The starting design was a 64-residue minibinder made of two helices joined by a loop, both lying against a largely helical surface of the target, a DUF7344 domain-containing protein from Natronoarchaeum. Every structure and outcome here was computed: a prediction of the interface, with no experiment behind it, decided how each mutant fared.

Target sequence: MSEEYGSRGEQGDAERDDGPIEFDRLFSCLSTARRRYALYCIVETPATALSTTELVNELAALERRVSDEIPPRDEIELSLRHTHLPKLSSAGVIDYDPERSVVSYCGGRRADRWLARTMDAELDRPMD

Starting design: SNLEKAREVQKEMGEEVEKIYEKAKKSDDPKERERGKRVKLAYVKLAEAIFKSIFKSIKKQEKQ

Predicted structure:
């Protein structure tokens, strides 16, 4: 006799009682600069998915602007694929598809507002 | 300035985080009390990381 699968909605609701993400996981995840910058790059992308190749390019450019250190591109890409994108996905702010090598933002409205203000303050569009 | 913007964000989110912590601290559920501690600690570390990042960015821009 097959099992029924009516509990998905309840499971999702329990995880979203404070919104779509858990703040302790989000804040812990974002304390690392590269993860925070990666999320900023993803959030600025239009509704379509962003390739990890383009993300690496944008992230490397961003890190060059905000830091004296110039990390090797291979290091950025490896850390994104193996550590940072999985952690961001686990925190619920992105969808990461490693087979297709694409990411997209899926954070909630509370995360949206906080991220927009934090990004404006931290990045201070110096090219404007 | 970036520092002024960051302080405004920290004040707004810090107030929300403090409410979460204070409510959790009074809970009868030990998991909820521990969750409140984690949220507050994680936020403090994040705020410190953001300010450090802003200082690095300002110093770099001043040299260019």
């Amino acid at each position: 006799m097959s099992e029924e699968y009516g509990s998905r909605g309840e499971q999702g609701d329990a995880e979203r009682d404070d919104g779509p993400i858990e703040f302790d996981r989000l804040f812990s995840c974002l304390s690392t600069a590269r993860r925070r910058y990666a999320l900023y790059c993803i959030v600025e992308t239009p509704a379509t998915a962003l390739s990890t190749t383009e993300l690496v390019n944008e992230l490397a450019a961003l890190e060059r602007r905000v830091s004296d250190e110039i990390p090797p591109r291979d290091e950025i890409e490896l850390s994104l694929r193996h550590t940072h994108l999985p952690k961001l996905s686990s925190a619920g702010v992105i969808d990461y598809d490693p087979e297709r090598s694409v990411v997209s933002y899926c954070g909630g409205r509370r995360a949206d507002r906080w991220l927009a203000r934090t990004m404006d303050a931290e990045l201070d569009r110096p090219m404007d | 300035s970036n520092l002024e913007k960051a302080r405004e964000v920290q004040k707004e989110m810090g107030e929300e985080v403090e409410k979460i912590y204070e409510k959790a601290k009074k809970s009868d559920d030990p998991k909820e009390r521990e969750r409140g501690k984690r949220v507050k600690l994680a936020y403090v570390k994040l705020a410190e990381a953001i300010f450090k990042s802003i200082f690095k960015s300002i110093k770099k821009q001043e040299k260019q």

The binder's first helix ran past target Trp114, Arg117, Asp120 and Ala121, while its second crossed target Asp24, Phe27, Ser31, Arg36 and Glu122. Binder Val17, Val39, Ala42, Tyr43 and Leu46 clustered around target Phe27. Mutations always refer to the binder, and each mutant was built from and compared with the incumbent, the best design up to that point.

The first mutant combined Met13Leu, Tyr43Phe, Ala49Leu and Ser53Lys. The old residues had touched, in order, target Trp114, Phe27, Ser31, and the pair Tyr37 and Glu122. It was predicted to bind far worse, and could not be placed reliably on the target. With so much of the interface altered, no single mutation could be blamed.

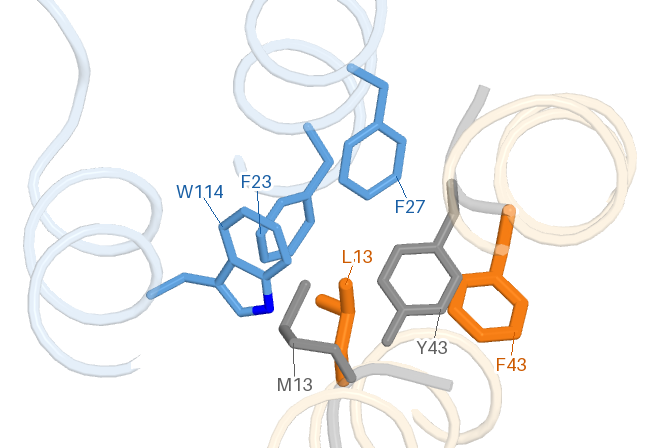
Met13Leu and Tyr43Phe near target Phe23, Phe27 and Trp114, with old side chains gray, new ones orange and target residues blue. Only one of the repeated predictions is pictured each time, with dashes for its possible hydrogen bonds; the description keeps to bonds found in a majority of the models.

Next came Met13Val, Arg35His, Ile50Glu and Ser57Tyr. Binder Met13 had rested on target Trp114 and binder Ile50 on target Arg36 and Thr118; the other two had no lasting contact. Computed binding fell steeply, leaving no trustworthy binding mode. Shortening one hydrophobic side chain and charging another may have undermined the packing.

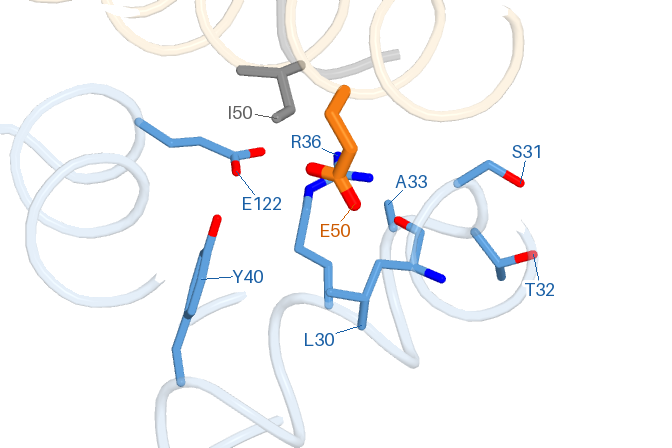
Ile50Glu, overlaid on the incumbent's pose, near target Leu30, Arg36 and Glu122.

Lys5Leu, Met13Ser, Ala42Ile and Lys56Asp were tried together. Binder Lys5 had formed salt bridges with target Asp120 and Asp124, binder Met13 and Ala42 had met target Trp114 and Phe27, and binder Lys56 had no regular partner. The set was predicted to be severely damaging, and its placement was uncertain. Lost charge pairing, lost hydrophobic surface and crowding were all plausible causes.

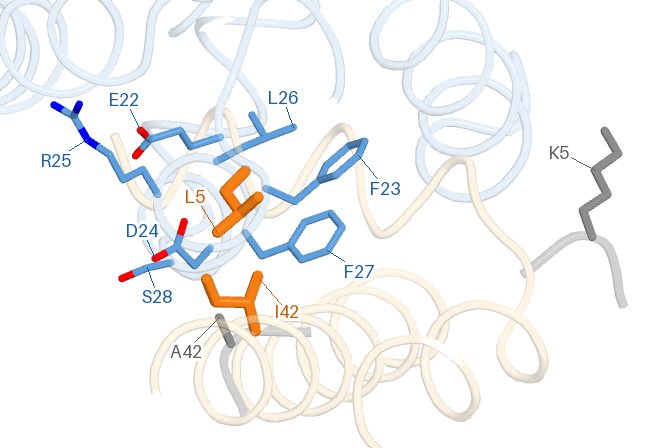
Lys5Leu and Ala42Ile, overlaid on the incumbent's pose, with target Phe23, Asp24, Phe27 and Ser28.

Glu12Val replaced a glutamate that had formed a salt bridge with target Arg117. It was predicted to be tolerated, with no clear change, and the incumbent stayed. The valine lay against the same arginine, while binder Met13 reached target Thr118 and binder Ile54 reached target Ala121. Either the bridge contributed little or the new packing made up for it.

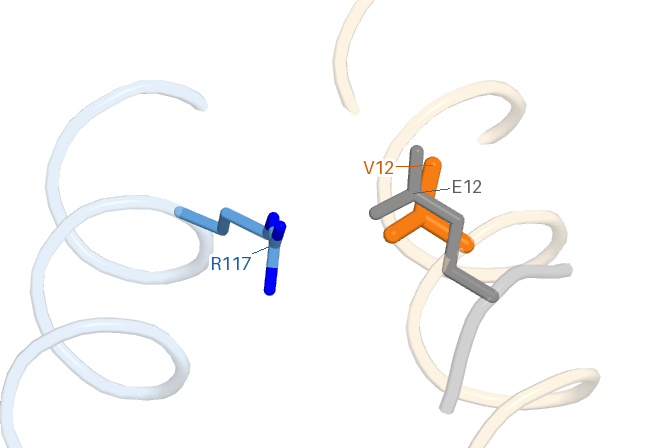
Glu12Val beside target Arg117.

Arg38Pro changed a second-helix arginine that had lain against target Asp24 and paired with its charge. This mutant was predicted to bind worse. Proline only grazed the aspartate, but it also lacks the backbone NH that a helix needs, so the cost could have come from either the bridge or the helix.

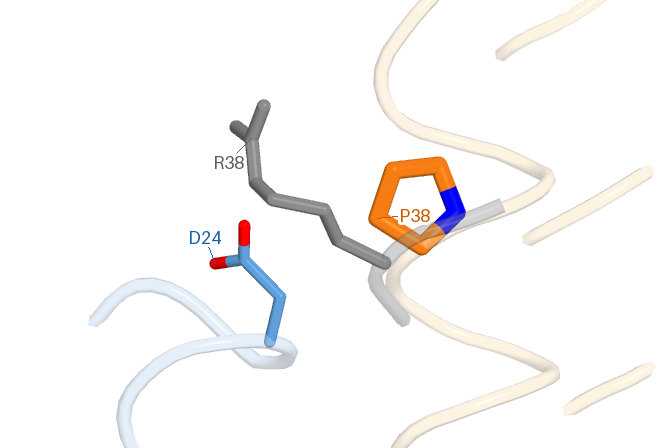
Arg38Pro beside target Asp24.

Ala49Asp put an acid where a methyl group had touched target Ser31. Computed binding went up, and this mutant became the incumbent. The aspartate kept that contact, formed a salt bridge with target Arg36 and hydrogen-bonded to the backbone of target Ala33, while its own backbone bonded to the arginine. The site lies near the start of a target helix, where free backbone NH groups and a positive side chain probably welcome a short carboxylate. Binder Val9 and Met13 also gained packing.

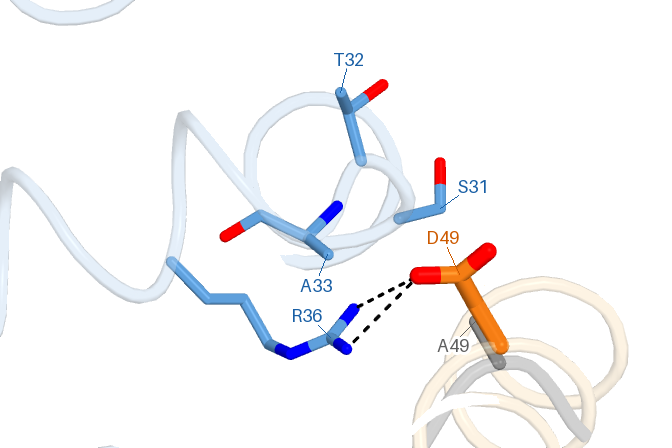
Ala49Asp with target Ser31, Thr32, Ala33 and Arg36.

The following mutant carried Glu16Asp, Ala42Gln, Leu46Phe and Lys63Asp. In the incumbent, binder Glu16 had paired with target Arg113 and Arg117 and leaned on target Trp114, and binder Lys63 had paired with target Asp68. Binder Ala42 and Leu46 had both touched target Phe27, the leucine also meeting target Leu30 and Ser31. The prediction was for far worse binding. Neither new aspartate kept its predecessor's charge pairing, one presumably being too short and the other of the opposite sign. The glutamine extended to target Ser28, and the phenylalanine to target Arg36 and Thr118.

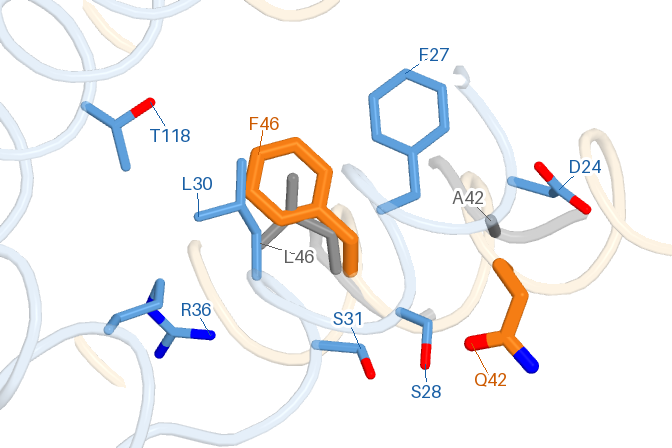
Leu46Phe and Ala42Gln with target Phe27, Ser28, Leu30, Arg36 and Thr118.

Leu46Phe was then tested alone, replacing the leucine seated on target Phe27, Leu30 and Ser31. It was predicted to be damaging, though less so than the whole group. The ring again reached target Arg36 and Thr118, but binder Met13 shifted from target Arg117 and Thr118 toward target Phe27, and binder Val9 lost target Ala121. In these surroundings, the extra bulk seemed to displace the first helix's packing.

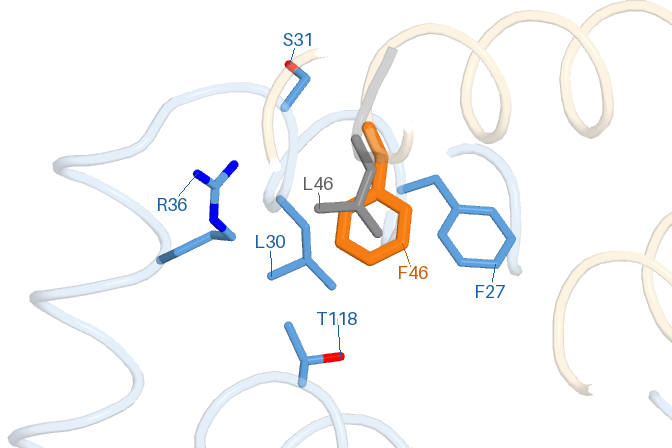
Leu46Phe among target Phe27, Leu30, Ser31, Arg36 and Thr118.

Arg38Gln returned to the arginine paired with target Asp24. Computed binding went down. The glutamine hardly reached the aspartate, and since glutamine sits comfortably in helices, the lost salt bridge became the likeliest explanation common to this mutant and the proline one.

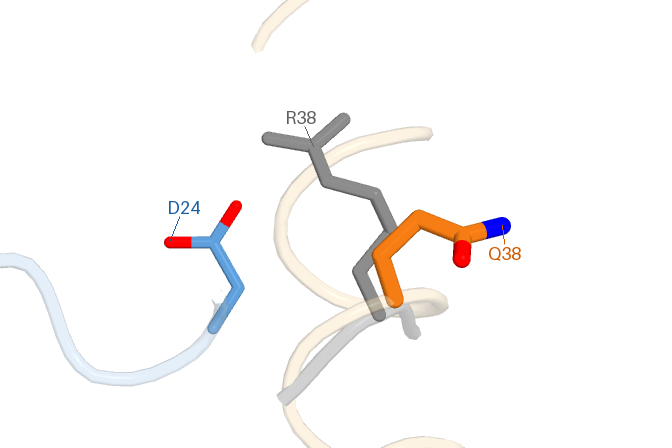
Arg38Gln beside target Asp24.

Glu12Leu, Arg35Tyr, Arg38His and Ile50Gln followed. Binder Glu12 and Arg35 had only brushed target Arg117 and Asp24, respectively; binder Arg38 had held the salt bridge, and binder Ile50 had nestled among target Arg36, Thr118 and Glu122. This mutant was predicted to bind much worse, with no dependable arrangement on the target. Losing the arginine probably contributed, and a polar residue at binder position 50 may have added to the cost.

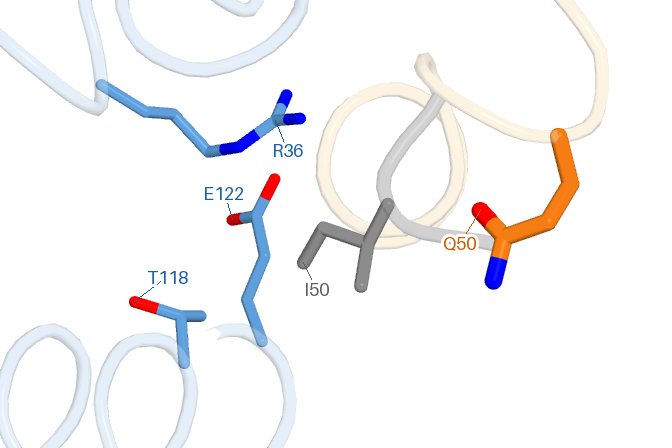
Ile50Gln, overlaid on the incumbent's pose, with target Arg36, Thr118 and Glu122.

Another mutant brought together Asn2Gln, Val39Ala, Ala42Ser and Tyr43Phe. Binder Asn2 had skimmed target Ala121 through Asp124, and the other three had all touched target Phe27, with the valine also meeting target Phe23 and Asp24. The combination was predicted to be advantageous and took over as the incumbent, retaining Ala49Asp.

The longer glutamine hydrogen-bonded to the backbone of target Ala121 and Glu122. The alanine sat against target Pro20 and Asp24, the serine hydrogen-bonded to target Asp24 and Ser28, and the phenylalanine stayed on target Phe27. The backbone of binder Leu46 also gained a bond to target Ser31. Small side chains may have let the second helix settle closer, but no mutation could be credited individually.

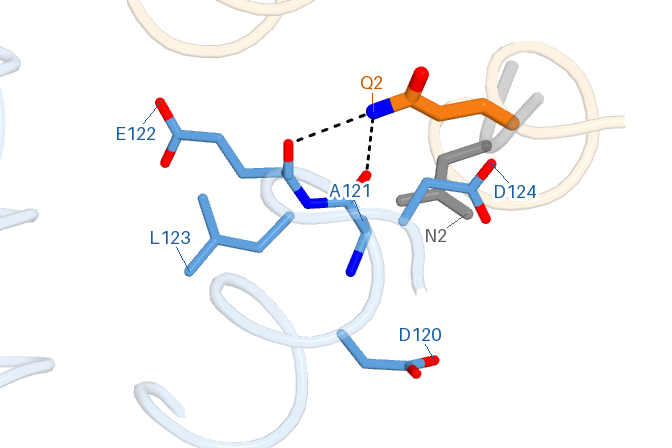
Asn2Gln beside target Asp120 through Asp124.

Gln10Glu, Leu46Phe, Ile50Val and Phe55Lys came next. Binder Gln10 and Phe55 had no consistent contacts; binder Leu46 had met target Phe27, Leu30 and Ser31, and binder Ile50 target Arg36, Thr118 and Glu122. Computed binding was about level, so none was kept. The phenylalanine reached target Thr118 while the valine withdrew from it, and the new glutamate and lysine stayed clear of the target. The smaller valine may have made room for a ring that had been costly alone, although the incumbent had also changed since then.

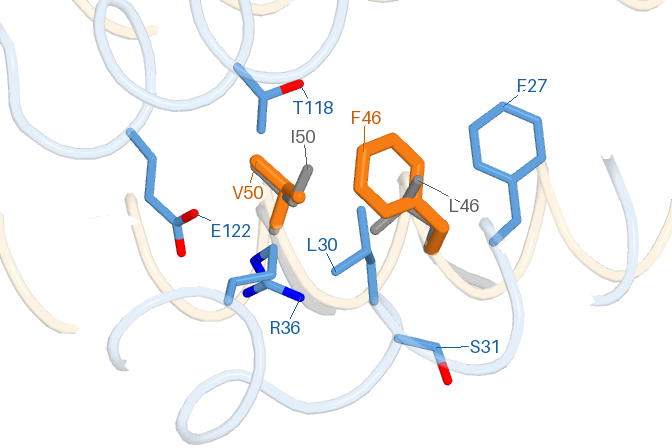
Leu46Phe and Ile50Val with target Phe27, Leu30, Arg36, Thr118 and Glu122.

Asp28His altered a residue in the binder's loop that had no persistent contact with the target. It was predicted to be neutral and was not carried forward. The histidine found no partner either, as would be expected away from the interface.

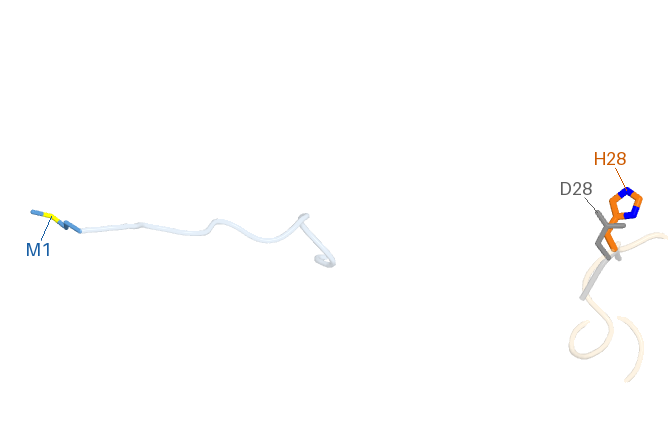
Asp28His, with target Met1 drawn.

Phe43Tyr restored the original hydroxyl to a ring resting on target Phe27. The mutant was predicted to bind about as well, and the incumbent kept its phenylalanine. Tyrosine made the same contact, though binder Gln2 lost its bond to target Ala121 and binder Ile20 lost target Pro20. Either ring apparently served, suggesting that the earlier group's gain came mainly from its other mutations.

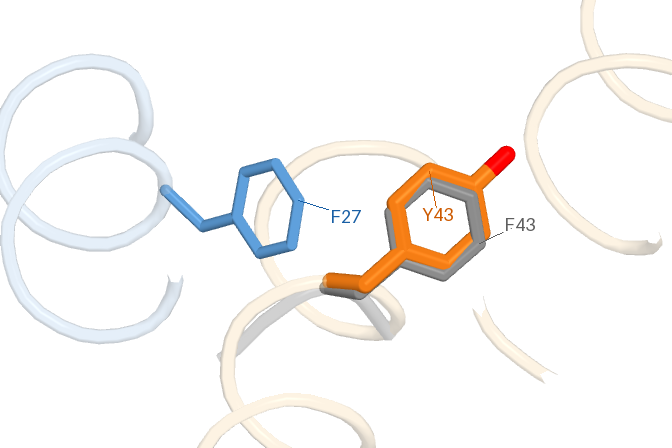
Phe43Tyr against target Phe27.

Ser53Asn enlarged a serine that had hydrogen-bonded to target Tyr37 and Glu122 and fitted closely against the latter. Computed binding declined. Asparagine kept those bonds but lost the close fit, and the backbone of binder Asp49 no longer bonded to target Arg36. The larger side chain may have nudged this stretch of helix away.

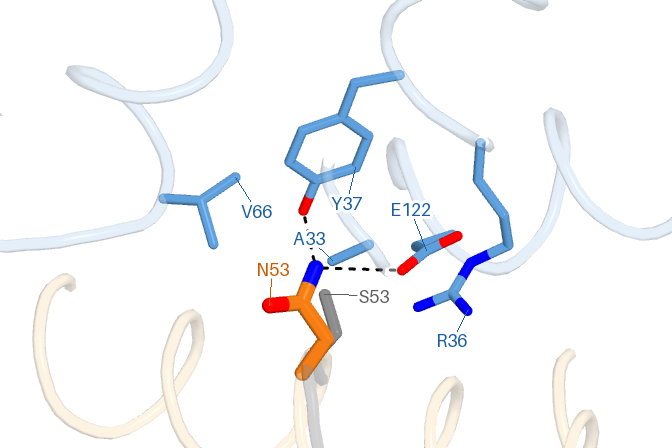
Ser53Asn with target Ala33, Arg36, Tyr37, Val66 and Glu122.

Met13Asp, Arg35Met, Arg38Gln and Lys56Arg were made together. Binder Met13 had lain on target Trp114 and Thr118, binder Arg35 on target Pro20, and binder Arg38 had paired with target Asp24; binder Lys56 had only fleeting contact around target Ser67. The set was predicted to be highly damaging, and no convincing complex emerged. Arg38Gln had already been unfavorable alone, and a carboxylate against the tryptophan probably made matters worse.

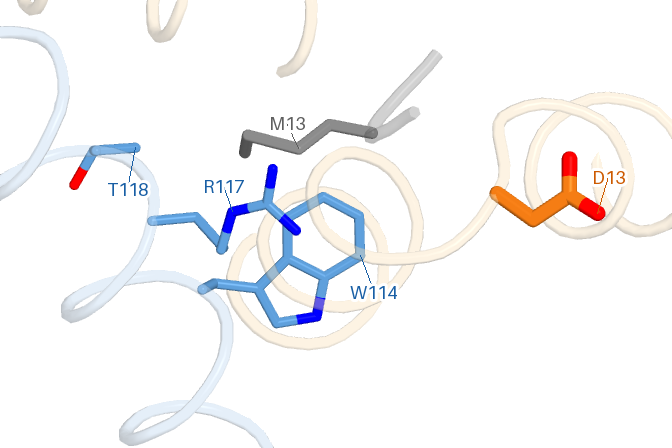
Met13Asp, overlaid on the incumbent's pose, with target Trp114, Arg117 and Thr118.

Ala39Trp put a large ring where alanine had touched target Pro20 and Asp24. Computed binding dropped sharply. Tryptophan kept only the aspartate contact, binder Ile20 lost target Pro20, and binder Ser42 lost its hydrogen bonds to target Asp24 and Ser28. A spot that had accommodated valine and alanine seemed too tight for an indole.

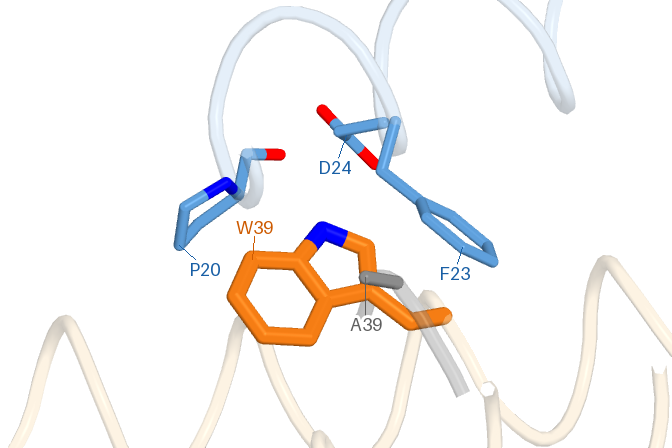
Ala39Trp with target Pro20, Phe23 and Asp24.

The best design overall carried Asn2Gln, Val39Ala, Ala42Ser, Tyr43Phe and Ala49Asp. It was predicted to bind far better than the start, and its interface was modelled with confidence.

Final design: SQLEKAREVQKEMGEEVEKIYEKAKKSDDPKERERGKRAKLSFVKLAEDIFKSIFKSIKKQEKQ

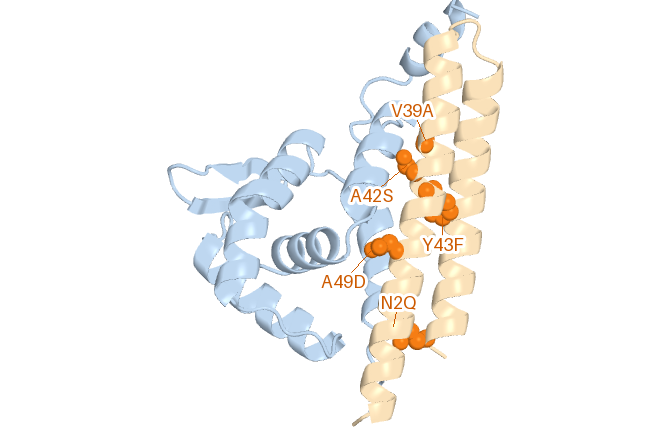
The whole final complex, with the target pale blue, the binder pale orange and side chains that differ from the start as orange spheres.

For this target, the predictions favored hydrophobic cover over target Phe27, Leu30 and Trp114, supplied by binder Met13, Val17, Leu46 and either phenylalanine or tyrosine at 43, with binder Ile50 alongside on target Thr118. The best-supported polar choices were binder Asp49 facing target Arg36 and the Ala33 backbone, binder Arg38 facing target Asp24, and a small serine at binder position 53 for target Tyr37 and Glu122. A small residue at binder position 39, serine at 42 and glutamine at 2 were favored as a group, while binder positions 12 and 28 accepted the changes tried.

The predictions argued against removing the positive charge at binder position 38, placing a large ring at 39, enlarging 53, or enlarging 46 without making room. Replacing binder Met13 or putting a polar residue at 50 also looked risky, though that evidence came only from mutants with several changes.